# Designing a minibinder against mouse proteasome activator complex subunit 2

The target was mouse proteasome activator complex subunit 2, a component of the PA28 proteasome regulator. The site consisted of two helical stretches and their adjoining loops.

Target sequence: AKPCGVRLSGEARKQVDVFRQNLFQEADDFLCTFLPRKIISLSQLLQEDSLNVADLSSLRAPLDIPIPDPPPKDDEMETDKQEKKEVPKCGYLPGNEKLLALLALVKPEVWTLKEKCILVITWIQHLIPKIEDGNDFGVAIQEKVLERVNAVKTKVEAFQTTISKYFSERGDAVAKASKDTHVMDYRALVHERDEAAYGALRAMVLDLRAFYAELYHIISSNLEKIVNPKGEEKPSMY

Starting 64-residue minibinder: SNFFKRLTDEHFDFLLQVMEEARELGWGGAKDDAKIIALFAKKVEETGDEELKELMKEYLEENS

All structures and binding effects here were predicted, not measured, and may be mistaken.

Below, residues numbered above 130 belong to the target and the rest to the binder. One side of the site ran from Gly134 to Arg148, the other from His217 to Gly231. Initially, the binder gathered Phe4, Met19, Ile36 and Ile37 around Phe137, and formed salt bridges to Glu143, Arg148 and Lys225. Each variant was built on, and compared with, the best design so far, called the incumbent.

## The first helix opposite His217 and Ser221

The first variant had aspartate in place of Glu20, which had no lasting contact with the target. It ranked better and became the incumbent. Asp20 hydrogen-bonded to His217 and Ser221, while nearby Leu16 settled against His217 and Ile218. With the charge unchanged, the shorter side chain probably held its carboxylate at a more suitable distance.

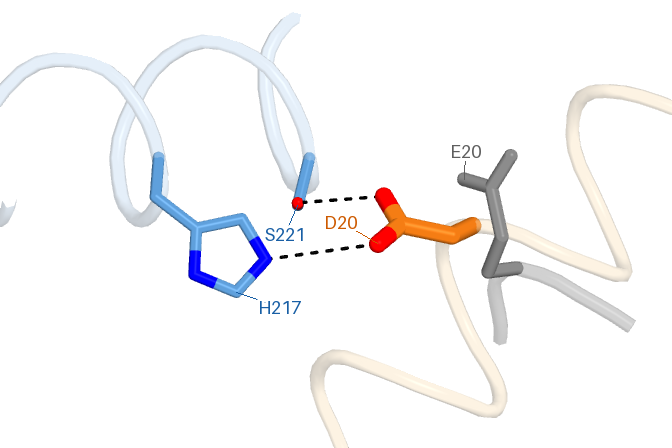
Aspartate (orange) in place of Glu20 (gray), with target His217 and Ser221 in blue. Throughout, dashed lines are the polar contacts of just the one model drawn; the text counts only contacts that most of the models share.

Next came asparagine in place of Leu16, the residue now resting on His217 and Ile218. This variant ranked slightly worse. Asn16 hydrogen-bonded to Asn222, which may not quite have repaid the lost nonpolar packing.

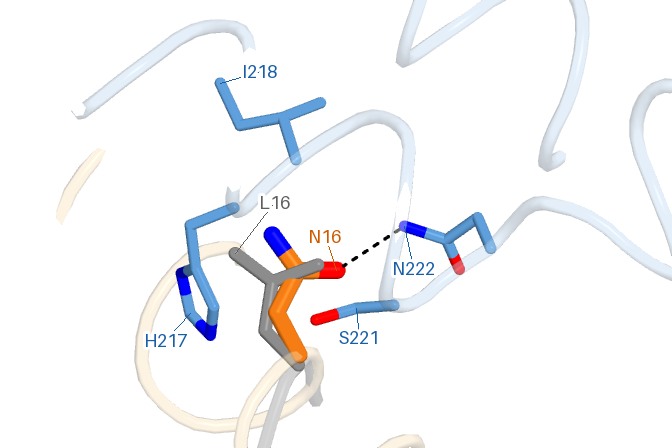
Asparagine in place of Leu16, with target His217, Ile218, Ser221 and Asn222.

The same replacement was then paired with lysine in place of Arg23, which donated a hydrogen bond to the Ser220 backbone. Predicted binding was about the same, and the incumbent stayed. Lys23 kept that bond, while Asn16 bonded to Asn222 and lay against Ser221. Lysine may have offset the small cost of asparagine.

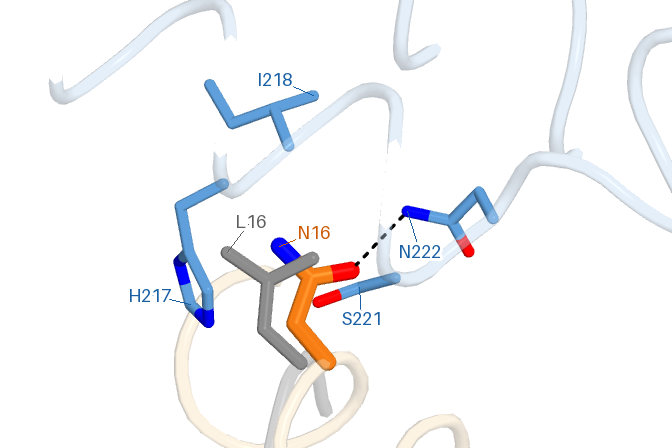
Asparagine in place of Leu16 in the paired variant, with target His217, Ile218, Ser221 and Asn222.

## The binder's loop and the middle of its first helix

Aspartate was tried in place of Gly28, a loop residue whose backbone bonded to Lys225. The ranking hardly moved, and glycine was retained. Asp28 only grazed Glu224. Elsewhere, Thr8 gained packing and Asp9 lost its salt bridge, so gains and losses may have cancelled.

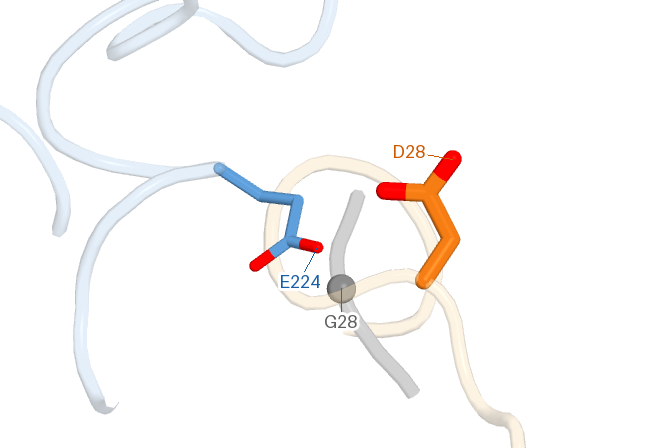
Aspartate in place of Gly28, with target Glu224.

Another variant combined asparagine in place of Asp9, phenylalanine in place of Leu16 and glutamate in place of Lys42. Asp9 had formed a salt bridge with Arg148, Leu16 had covered His217 and Ile218, and Lys42 had no regular partner on the target. The modelled interaction got stronger, and all three replacements entered the incumbent. Asn9 hydrogen-bonded to Lys144 and made a backbone bond with Arg148. Phe16 reached Lys144, Val145, Arg148 and Asn222, while Glu42 remained unengaged. This comparison alone could not assign the credit.

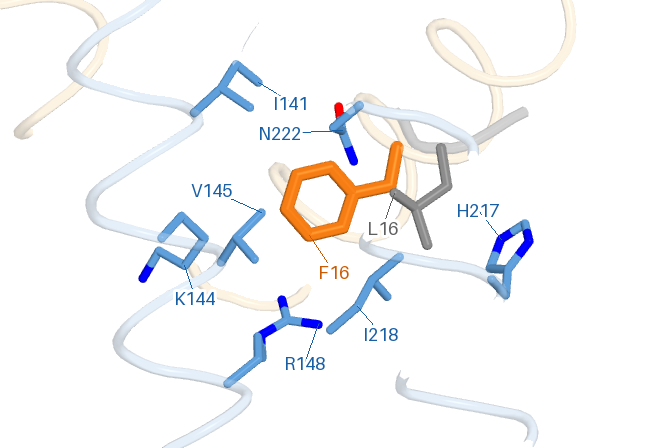
Phenylalanine in place of Leu16, with target residues including Lys144, Val145, Arg148 and Asn222.

Histidine in place of Ser1, threonine in place of Phe16 and tyrosine in place of Ile36 followed. Ser1 had no stable contact at this stage, Phe16 spanned both target helices, and Ile36 leaned on Phe137. The result was a far poorer predicted binder, with no reliable placement on the target. Adding polarity at two hydrophobic contacts was a plausible cause.

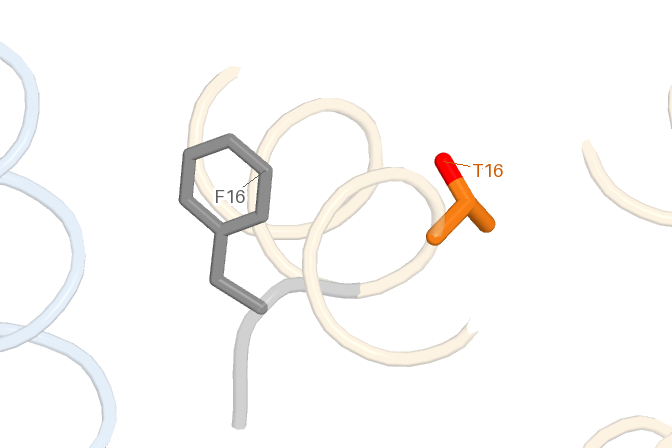
Threonine in place of Phe16, with the old binder laid onto the new pose and no target residue near enough to draw.

Asparagine in place of Phe16 was then combined with lysine in place of Arg23. The ring had touched Lys144, Val145, Arg148 and Asn222, and the arginine Ser220 and Ser221. This variant ranked worse. Asn16 again met Ser221 and Asn222, and Lys23 held the Ser220 backbone, but Asn9 lost its hydrogen bonds. Removing hydrophobic bulk from position 16 seemed the likeliest cost.

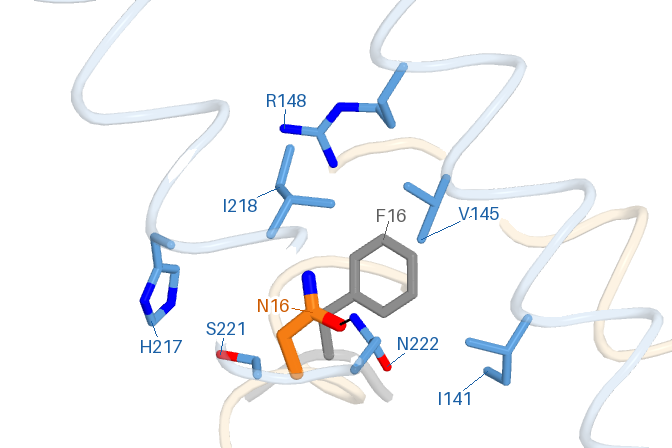
Asparagine in place of Phe16, with target residues including Val145, Arg148, Ser221 and Asn222.

Serine went in place of Gly29, which made backbone hydrogen bonds with Glu224 and Lys225. The variant was predicted to bind more weakly. Ser29 merely brushed those residues, and neighbouring Gly28 lost its bond to Lys225. Glycine probably allowed a backbone shape or close approach that a side chain hindered.

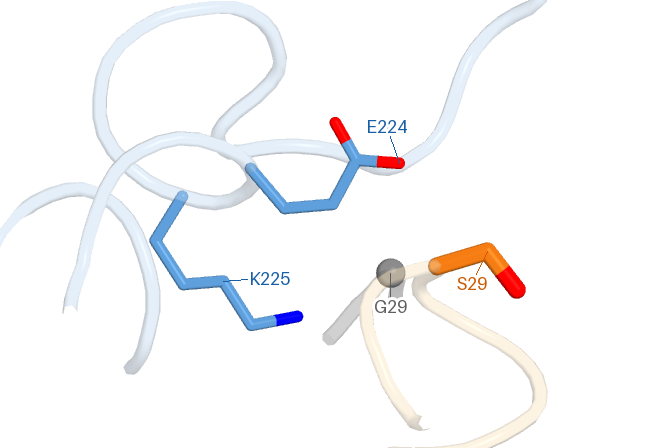
Serine in place of Gly29, with target Glu224 and Lys225.

The next variant carried leucine in place of Phe16 and lysine in place of Arg23, exchanging the ring that bridged the target helices and the arginine beside Ser220 and Ser221. It was predicted to bind more tightly and became the incumbent. Leu16 returned to His217 and Ile218, and Lys23 bonded to the Ser220 backbone. Asn9 lost its bonds, but Phe4 engaged Asn135 and Thr8 met Ala140, suggesting that the helix had seated differently along its length.

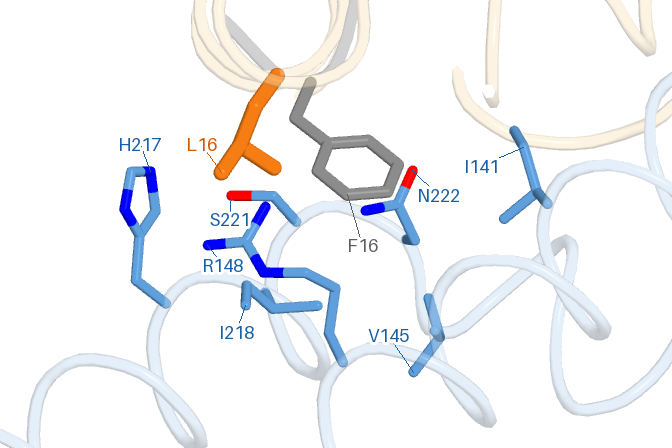
Leucine in place of Phe16, with target residues including Val145, Arg148, His217 and Ile218.

## Along the first helix, from target Phe137 to Ser220

Serine in place of Thr8, phenylalanine in place of Leu15 and lysine in place of Gln17 came together. Thr8 had nestled against Ala140, Ile141 and Lys144, Leu15 had touched Phe137, and Gln17 had no persistent contact. The variant ranked far worse, and its binding geometry was uncertain. Losing threonine's methyl group or crowding Phe137 could have contributed, but neither was tested alone.

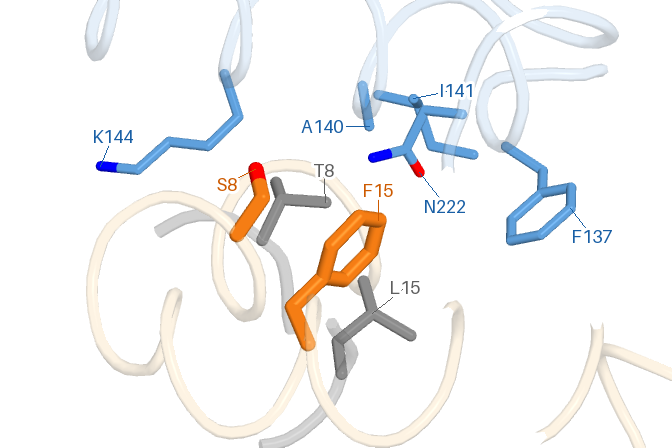
Serine in place of Thr8 and phenylalanine in place of Leu15, with target residues including Phe137, Ala140, Ile141 and Lys144.

Arginine was tried by itself in place of Lys23, the partner of the Ser220 backbone. The modelled interaction was essentially unchanged, so lysine stayed. Arg23 also bonded to Ser220 and rested against it. Either long, positively charged donor apparently served.

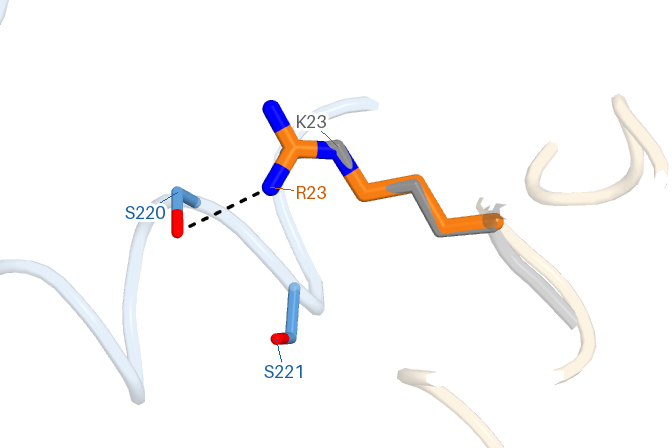
Arginine in place of Lys23, with target Ser220 and Ser221.

One variant had valine in place of Phe4 and tyrosine in place of both Met19 and Gly29. Phe4 had lain across Asn135, Asp136 and Phe137, Met19 had touched Lys225, and Gly29 had bonded to Glu224 and Lys225. The modelled interaction got much weaker. The binder shifted, bringing Val4 against Phe137, Ala140 and Ile141. Tyr19 still met Lys225, but Tyr29 lacked glycine's backbone bonds. That echoed the serine result, although the other replacements may have shared the blame.

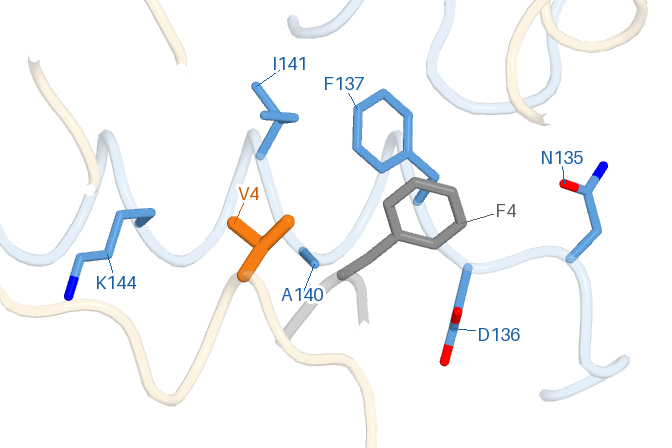
Valine in place of Phe4, with target residues including Asn135, Phe137, Ala140 and Ile141.

Phenylalanine in place of Leu16, which sat on His217 and Ile218, was then tested alone. It gave a poorer predicted binder. The ring turned toward Ile141, Lys144 and Asn222, and Ser1 and Phe4 lost their bonds to Asn135. Leucine evidently fitted better here, hinting that the earlier gain with phenylalanine owed more to Asn9, Glu42 or both.

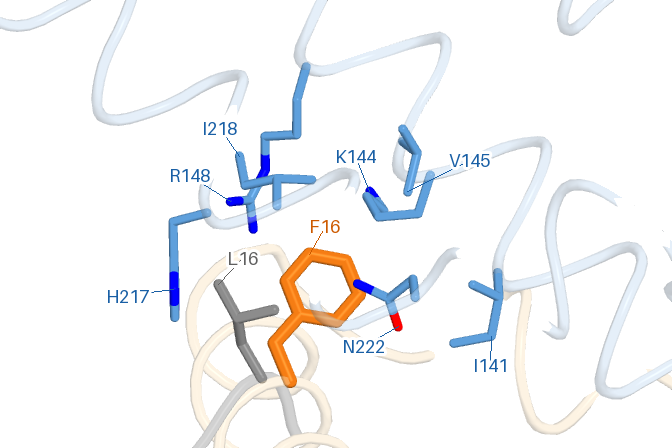
Phenylalanine in place of Leu16, with target residues including Ile141, Lys144, His217, Ile218 and Asn222.

## The edges of the site at Asn135 and Lys225

Valine in place of Ser1 was paired with histidine in place of Gly28. Ser1 had a backbone bond to Asn135, whereas Gly28 only skimmed Glu224 and Lys225. This variant was predicted to bind far more weakly. His28 made a backbone bond to Lys225, but Val1 scarcely reached Asn135, and Phe4 lost its hold on Asn135 and Asp136. The loosened N-terminus may have mattered, though either replacement could have caused it.

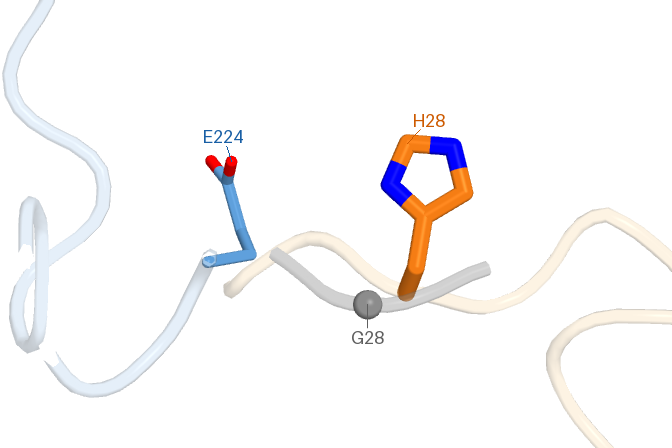
Histidine in place of Gly28, with target Glu224.

Leucine in place of Asp20, arginine in place of Lys23 and proline in place of Ala30 formed another variant. Asp20 had bonded to His217 and Ser221, Lys23 to Ser220, and Ala30 had lightly touched Lys225 and the target loop from Pro229 to Gly231. It ranked far worse, and no trustworthy arrangement emerged. Since arginine alone had been neutral, suspicion fell on the lost aspartate bonds or proline's rigid backbone.

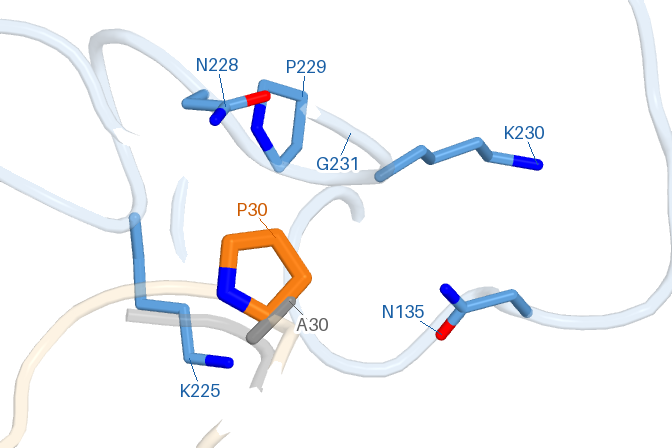
Proline in place of Ala30, with target residues including Lys225, Pro229, Lys230 and Gly231.

Glutamate in place of Lys23 was combined with serine in place of Gly28 and aspartate in place of Gly29. The lysine had bonded to Ser220, and the glycines had lain beside Glu224 and Lys225, with Gly29 supplying the hydrogen bonds. Predicted binding became much weaker. Ser28 engaged Glu224 and Lys225, but Glu23 and Asp29 made only glancing contact, and the Ser1 and Phe4 bonds to Asn135 disappeared. A carboxylate cannot donate to a backbone carbonyl, and the added negative charge may also have repelled Glu224.

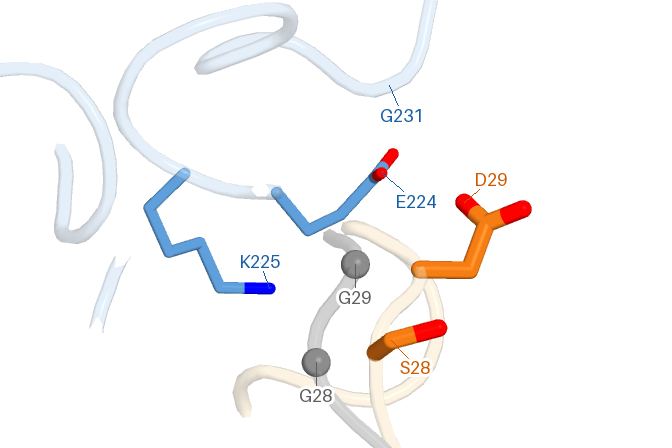
Serine in place of Gly28 and aspartate in place of Gly29, with target Glu224, Lys225 and Gly231.

## The whole interface

The best design overall was: SNFFKRLTNEHFDFLLQVMDEAKELGWGGAKDDAKIIALFAEKVEETGDEELKELMKEYLEENS

It ranked far better than the start and had a confidently predicted interface. It carried asparagine in place of Asp9, aspartate in place of Glu20, lysine in place of Arg23 and glutamate in place of Lys42. Only Asp20 had shown a benefit on its own.

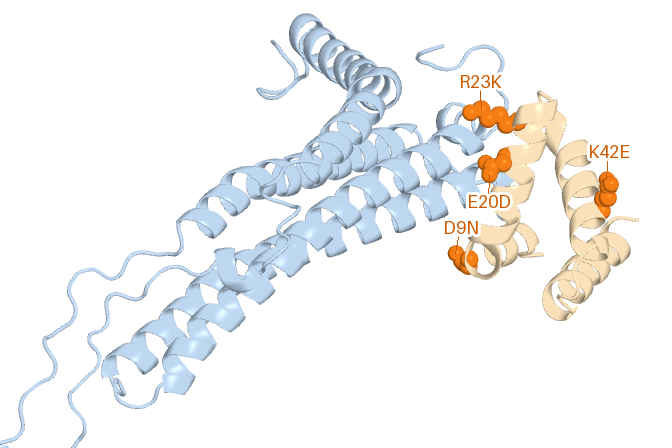
The final complex, with the target pale blue, the binder pale orange and the side chains that differ from the start as orange spheres.

The predictions favored a helix laying Phe4, Thr8, Phe12 and Leu15 along the target from Asn135 to Arg148, with Ile36 helping to cover Phe137. Salt bridges from Lys5 to Glu143, Asp13 to Arg148 and Asp33 to Lys225 accompanied that packing, though none of these positions was tested singly.

The clearest preferences were a short carboxylate at position 20 for His217 and Ser221, leucine at 16 against His217 and Ile218, lysine or arginine at 23 for Ser220, and glycine at 29 for backbone bonding to Glu224 and Lys225. The predictions generally disfavored polar or aromatic replacements for Leu16, every side chain tried at 29, and combinations that disturbed the packing around Phe137 or the N-terminal hold on Asn135.